# Substitutions in a minibinder against a bacterial PaaI family thioesterase

The starting design is a 63-residue helical minibinder that lays its first and third helices against the strands and neighboring loops of a bacterial PaaI family thioesterase.

Target sequence: MSTKPIRLPSGHPEIFDTMKIEILRMENGESELSMPFLEEYTQHYGMLHGGAIFTLADAACGVAVASVAKEGKKFLTSGMNINYLEPIREGITICRAKVLRQGRIMPVESEVWNSGVCAAKASAIYTLVD

Starting design: DKLSWKAFRRAIDAANRNDEEELERLAAEFERKFGGSDSPYVRRQAAQIERWVEYLREQRERS

Structure prediction before any mutation:
């Protein structure tokens, strides 16, 4: 189960390839993704841009929702909030997300981990799209 | 394979801590235990660990 190839039902988004995002796990409303430090997305001081961190967090939440969405049902992000807690300056970043409640509205949480510390926390609402 | 996932989890944690030495040890252990596997999932896990090892080594050499 956890060792099987990991694909999204709608196919692999191109942004995952662009940012070198890998899905490490997606099952039962949970996801885990990795992303290497991408120098092309850094700010002046060598810190990973908050937008890149946001992209990873959003990807992880979406993958977690996809792991429990019934076939043919699409969910879109209604909103997402992220708090940046520590800078990311190197290394491999891991993002974990978890759907908190399944339904037509799915609250999702995710944590971005780098260098052994939580660098960001996000919460999102995914809503069924008719 | 549940056994390969457990080993892979340890590699994820080492990579996240930037622990190059531990990750290299885990990569060797993974190859010893699972190197004979034809499973695409296991081969993908092995490849990912090796990419992380190379990435951390290159990062260290640049700093």
């Amino acid at each position: 189960m956890s060792t099987k190839p990991i694909r999204l039902p709608s196919g692999h988004p191109e942004i995952f390839d662009t940012m070198k995002i890998e899905i490490l796990r997606m099952e039962n409303g949970e996801s885990e993704l990795s992303m290497p430090f991408l120098e092309e997305y850094t700010q002046h001081y060598g810190m990973l841009h908050g937008g890149a961190i946001f992209t990873l967090a959003d990807a992880a939440c979406g993958v977690a929702v996809a792991s429990v969405a019934k076939e043919g049902k699409k969910f879109l992000t209604s909103g997402m909030n992220i708090n940046y807690l520590e800078p990311i300056r190197e290394g491999i970043t891991i993002c974990r997300a978890k759907v908190l409640r399944q339904g037509r509205i799915m609250p999702v949480e995710s944590e971005v981990w780098n260098s052994g510390v939580c660098a960001a926390k996000a919460s999102a609402i995914y809503t069924l799209v008719d | 394979d549940k056994l390969s996932w457990k080993a892979f989890r340890r590699a994820i944690d080492a990579a996240n801590r930037n622990d190059e030495e531990e990750l290299e040890r885990l990569a060797a252990e993974f190859e010893r235990k699972f190197g004979g596997s034809d499973s695409p999932y296991v081969r993908r896990q092995a490849a990912q660990i090796e990419r992380w090892v190379e990435y951390l080594r290159e990062q260290r050499e640049r700093s």

From helix 1, binder Phe8 and Ile12 rest on target Leu24, while binder Asn16 hydrogen bonds to the backbone of target Ile92 and Trp113. From helix 3, binder Trp52, Tyr55 and Leu56 gather around target Ile92.

All structures and effects on binding here are computed, not measured. Each round makes a substitution in the template, meaning the best design so far.

## Round 1: Q59E

Binder Gln59, in helix 3, lies against target Glu90 and hydrogen bonds to the backbone of target Gly91. Glutamate here is strongly disfavored by the calculation, so the template is unchanged.

The variant has no reliable bound pose. Glutamate has nearly the shape of glutamine, but it cannot donate a hydrogen bond and would put a negative charge beside target Glu90. Either difference could be responsible.

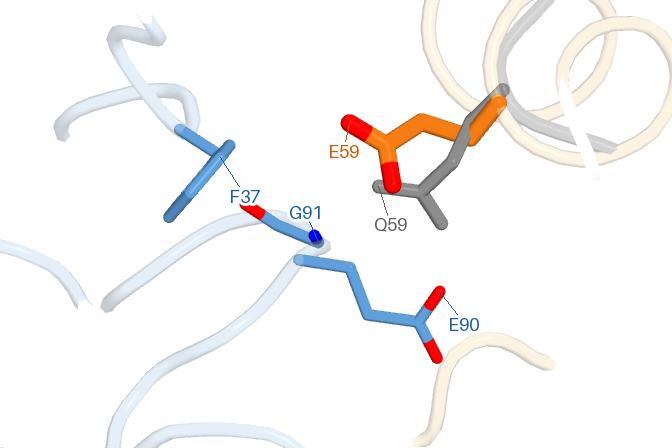
Q59E overlaid on the template's pose near target Phe37, Glu90 and Gly91, with the old side chain gray, the new one orange and target residues blue. Dashes in these pictures mark polar contacts in a single prediction; the text counts only contacts that most of the models share.

## Round 2: F8V

In helix 1, binder Phe8 covers Leu24 on a target strand. With valine, predicted affinity is much lower, and Phe8 stays.

The calculation cannot place this binder with confidence. Valine is still hydrophobic, but it is probably too short to fill the ring's space, and its branched side chain is less suited to a helix.

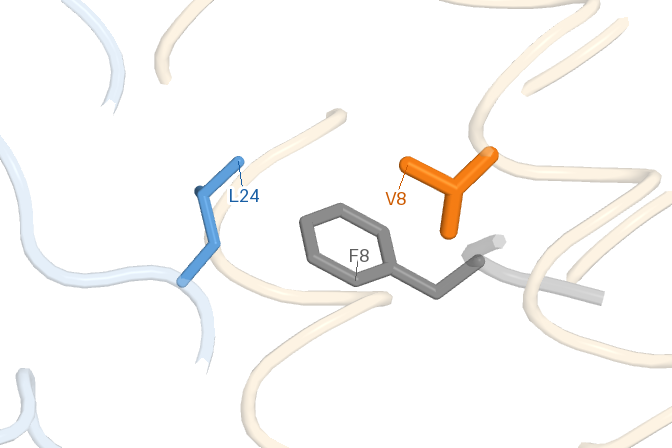
F8V beside target Leu24.

## Round 3: R9Y

Binder Arg9 forms a salt bridge with target Glu32, while sitting near the like charges of target Arg25 and Arg96. The predicted effect of tyrosine is strongly negative, and the substitution is dropped.

No dependable complex emerges. A reasonable reading is that the salt bridge is worth more than any relief from the nearby positive charges.

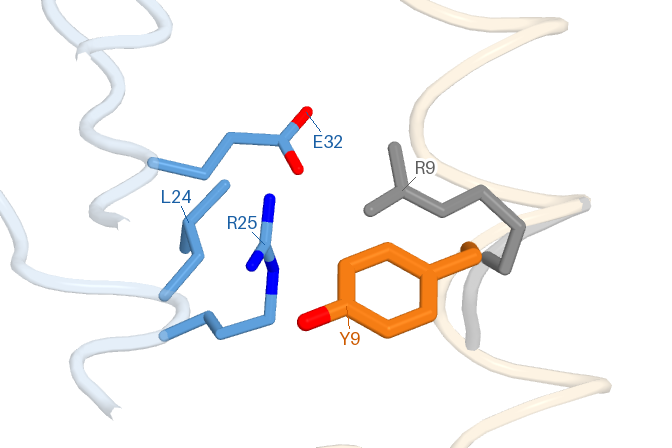
R9Y superimposed on the template's pose, with target Leu24, Arg25 and Glu32.

## Round 4: L56Q

Binder Leu56 makes a hydrophobic contact from helix 3 to target Ile92. Glutamine is predicted to be very harmful, so leucine remains.

The variant's position on the target is uncertain. A polar amide pressed against isoleucine would likely give up water without gaining a hydrogen-bond partner.

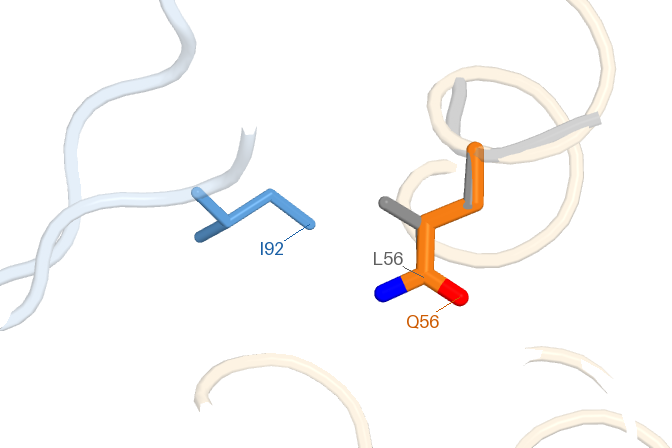
L56Q laid onto the template's pose next to target Ile92.

## Round 5: N18L

Binder Asn18, in the loop after helix 1, hydrogen bonds to target Ser115. The calculation heavily disfavors leucine, and the template keeps asparagine.

There is no trustworthy pose to inspect. Leucine's side chain cannot make that hydrogen bond, and it may also fit the loop less well, since asparagine tolerates unusual backbone angles.

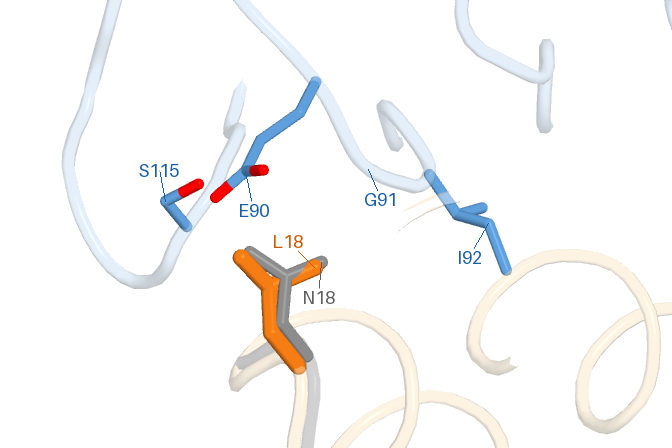
N18L overlaid on the template's pose, with target Glu90, Gly91, Ile92 and Ser115.

## Round 6: S63R

Ser63 is the binder's last residue and has no consistent contact with the target. Arginine gives higher predicted affinity, and S63R joins the template.

The new Arg63 forms a salt bridge with target Glu90, and elsewhere binder Arg44 gains contact with target Ile6. The salt bridge is the simplest explanation, as a long, positive side chain can reach an acidic group that serine cannot.

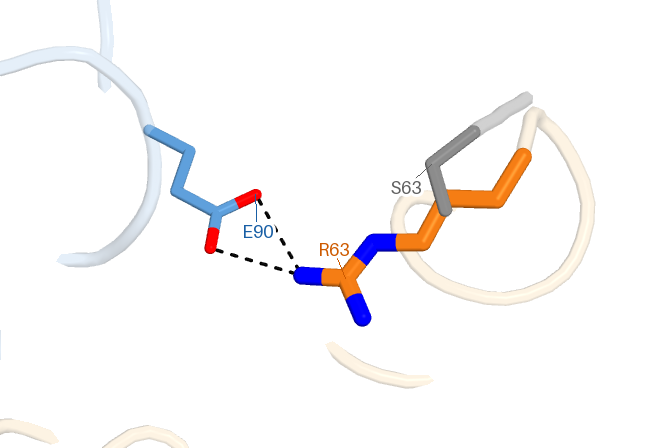
S63R with target Glu90.

## Round 7: R9M

Binder Arg9, the salt-bridge partner of target Glu32, now becomes methionine. Predicted affinity is far lower than the template's, so Arg9 is retained.

The variant cannot be placed reliably. Methionine is long and flexible like arginine, but uncharged. Together with the tyrosine result, this suggests that the position depends on positive charge more than on bulk.

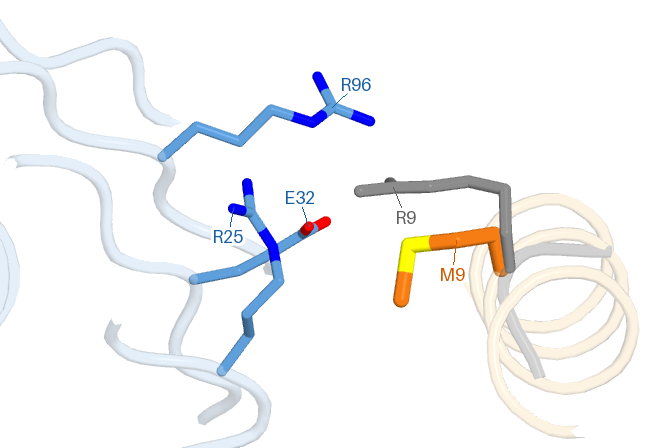
R9M superimposed on the template's pose among target Arg25, Glu32 and Arg96.

## Round 8: R43N

Binder Arg43, early in helix 3, only grazes target Met1, Ser2 and Thr3. Asparagine is predicted to be harmless but no real improvement, and it is not carried forward.

Asn43 still brushes target Met1 and Thr3. Such light contact with the end of the target chain probably contributes little with either side chain.

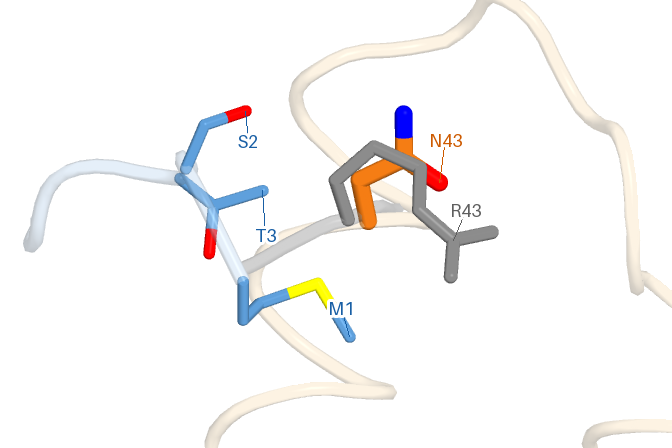
R43N near target Met1, Ser2 and Thr3.

## Round 9: A15L

Binder Ala15, in helix 1, is just within reach of target Ile92. Leucine has a large negative predicted effect, and alanine stays.

No convincing bound arrangement is found. A light contact does not always mean there is room to spare, and leucine may crowd the target strand or the binder's own helices.

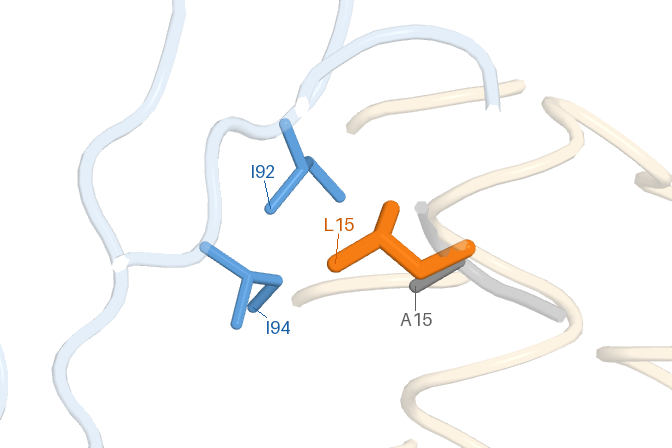
A15L laid onto the template's pose beside target Ile92 and Ile94.

## Round 10: W52N

In the template, binder Trp52 spans target Leu24, Ser34 and Ile92. Replacing it with asparagine is strongly disfavored by the calculation, so the template stands.

The resulting pose is too uncertain to read contacts from. A small polar residue presumably leaves bare much of the hydrophobic surface that the indole ring covers.

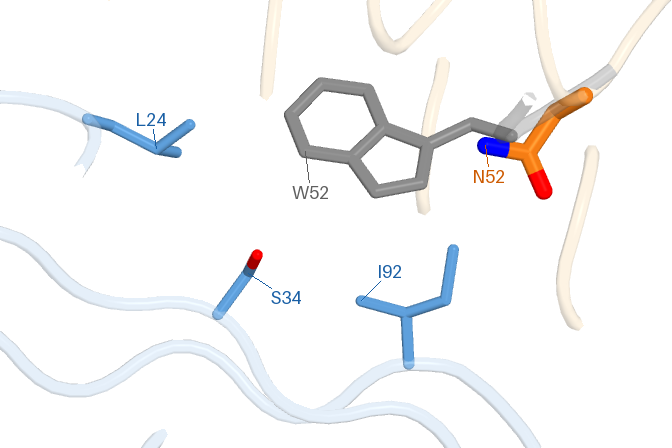
W52N with target Leu24, Ser34 and Ile92.

## Round 11: D13N

Binder Asp13, in helix 1, forms a salt bridge with target Arg96 in the current template. Asparagine is predicted to be very harmful and is not adopted.

The variant lacks a well-defined pose. Because the substitution keeps roughly the same size while removing the charge, loss of the pairing with target Arg96 is the likely cause.

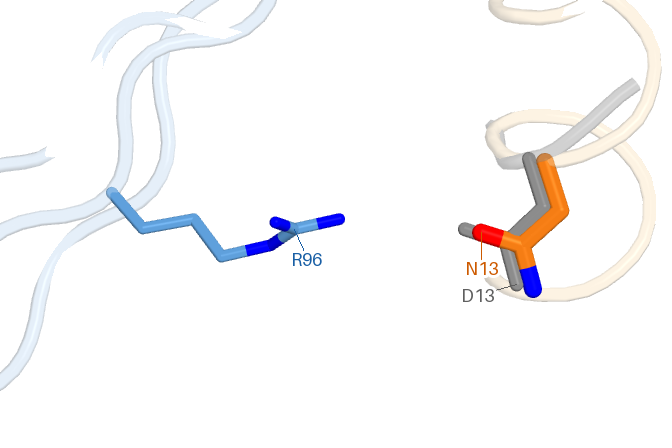
D13N overlaid on the template's pose next to target Arg96.

## Round 12: Y41E

Binder Tyr41 touches target Thr3 and Lys4 in the starting design, but has no persistent target contact in the current template. Glutamate is favored by the calculation, and the template becomes Y41E+S63R.

Glu41 has no persistent target contact either, so the contacts do not explain the gain. One possibility is that a negative charge near the start of helix 3 stabilizes that helix.

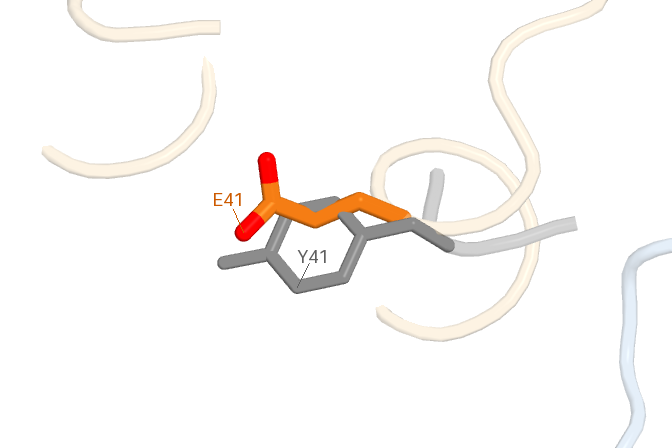
Y41E, with no target residue close enough to be drawn.

## Round 13: P40V

Binder Pro40 sits at the start of helix 3 without a regular partner on the target. With valine, predicted affinity is about the same, and the template keeps proline.

Val40 likewise makes no lasting contact, which fits a position outside the working interface.

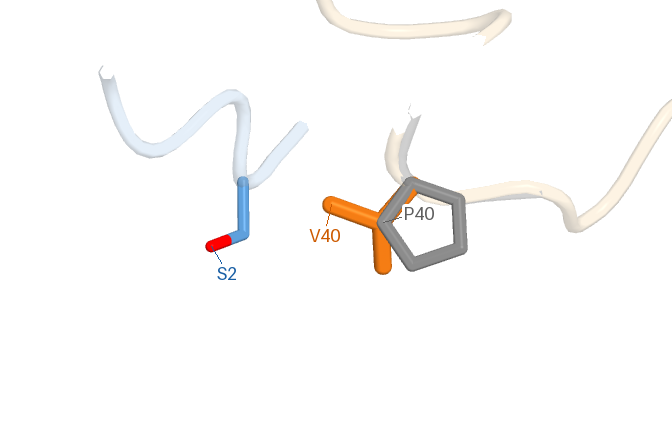
P40V with target Ser2.

## Round 14: W5F

Binder Trp5, in helix 1, lies against target Arg25. The predicted effect of phenylalanine is negative, though less severe than the earlier losses, and Trp5 stays.

Phe5 still touches target Arg25, but the distant hydrogen bond from binder Gln59 to the backbone of target Gly91 is lost. The smaller ring may offer the arginine less surface and let the binder shift.

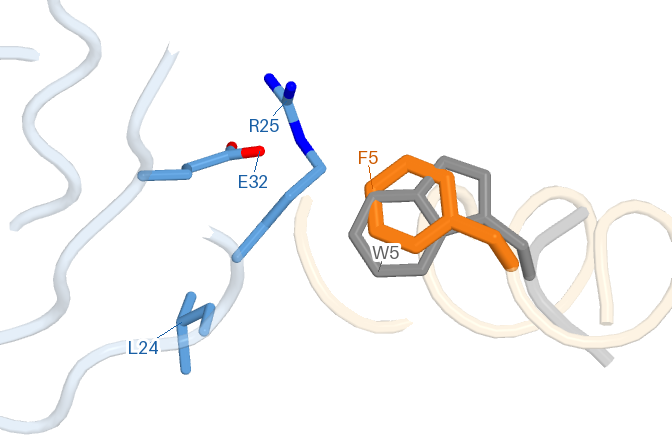
W5F with target Leu24, Arg25 and Glu32.

## Round 15: W52M

Methionine now replaces binder Trp52, which rests on target Leu24, Ser34 and Ile92. Predicted affinity is much lower, and tryptophan is kept.

The calculation settles on no reliable complex. Since both polar asparagine and hydrophobic methionine fare badly, the position probably needs the breadth and rigidity of the ring as well as its nonpolar character.

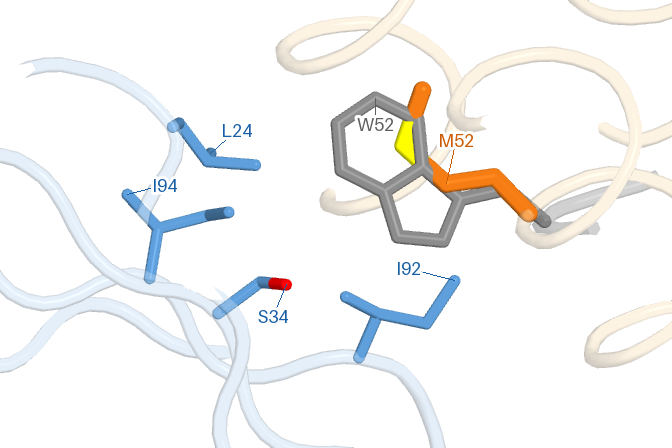
W52M superimposed on the template's pose, with target Leu24, Ser34, Ile92 and Ile94.

## Round 16: Y55H

Binder Tyr55 contacts target Pro36, Gly91 and Ile92 and hydrogen bonds to the backbone of target Phe37. Histidine is predicted to be helpful, making the template Y41E+Y55H+S63R.

His55 stays against target Pro36 and Ile92, but its hydrogen bond goes to the backbone of target Gly91. Binder Leu56 trades target Ile92 for Gly91, binder Ala15 settles onto target Ile92, and binder Gln48 meets target Glu22. The shorter ring may allow the helices to seat more snugly, so the gain could be spread over the interface.

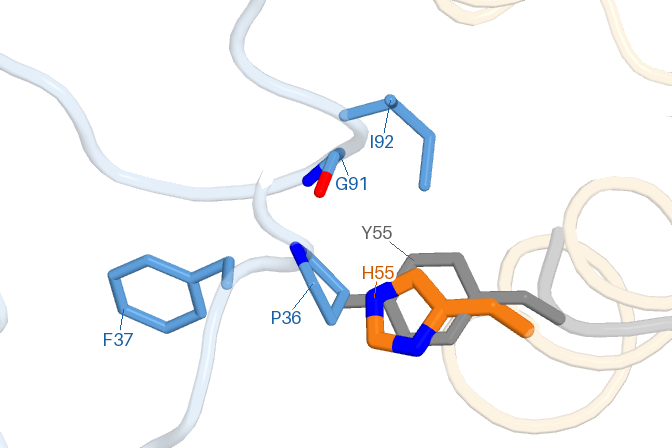
Y55H with target Pro36, Phe37, Gly91 and Ile92.

## Round 17: S39D

Binder Ser39, in the loop before helix 3, has no stable contact with the target. The predicted effect of aspartate is neutral, and serine remains.

Asp39 finds no steady partner either, so the added charge is probably too far from the target to matter.

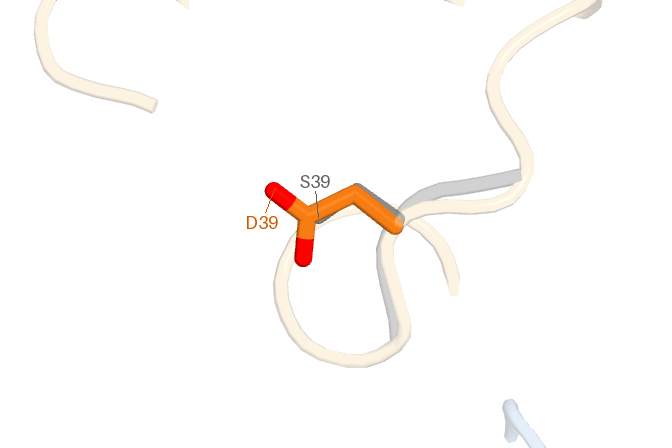
S39D, with no target residue near enough to be drawn.

## The final design

The best design overall is Y41E+Y55H+S63R. Its predicted affinity is much higher than that of the starting design, and its interface is modelled with confidence.

Final sequence: DKLSWKAFRRAIDAANRNDEEELERLAAEFERKFGGSDSPEVRRQAAQIERWVEHLREQRERR

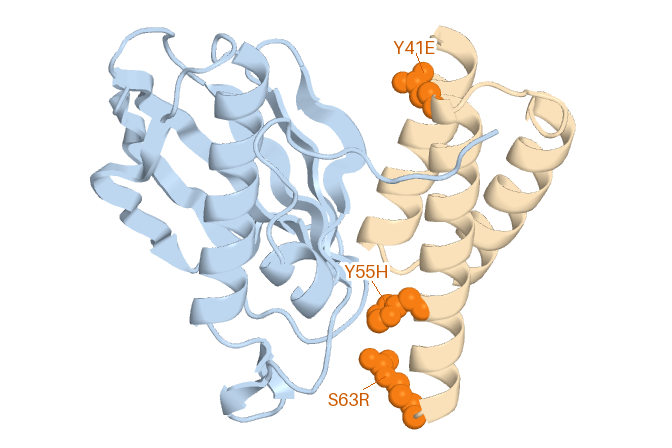
The final complex, with the target pale blue, the binder pale orange and the side chains that differ from the start as orange spheres.

## What this target wants from a binder

The predictions favor close hydrophobic coverage around target Leu24 and Ile92. On the binder, that means large aromatic rings at 8 and 52, a nonpolar leucine at 56 and a small residue at 15. Tryptophan is preferred to phenylalanine at 5, against target Arg25, and histidine to tyrosine at 55. Binder Ile12 and Asn16 also sit in the interface, but no round tests them.

Around this patch, the predictions favor matched charges and hydrogen bonds. Binder Arg9, Asp13 and Arg63 pair with target Glu32, Arg96 and Glu90, respectively, while binder Asn18 and Gln59 bond to target Ser115 and the backbone of target Gly91. Glutamate is favored at binder position 41 without a contact to explain it, and positions 39, 40 and 43 tolerate the substitutions tried.

By the same predictions, the changes to avoid in the binder are shrinking the rings at 5, 8 or 52, adding bulk at 15, making 56 polar, neutralizing 9 or 13, removing the hydrogen-bonding side chain at 18, and placing a negative charge at 59 beside target Glu90.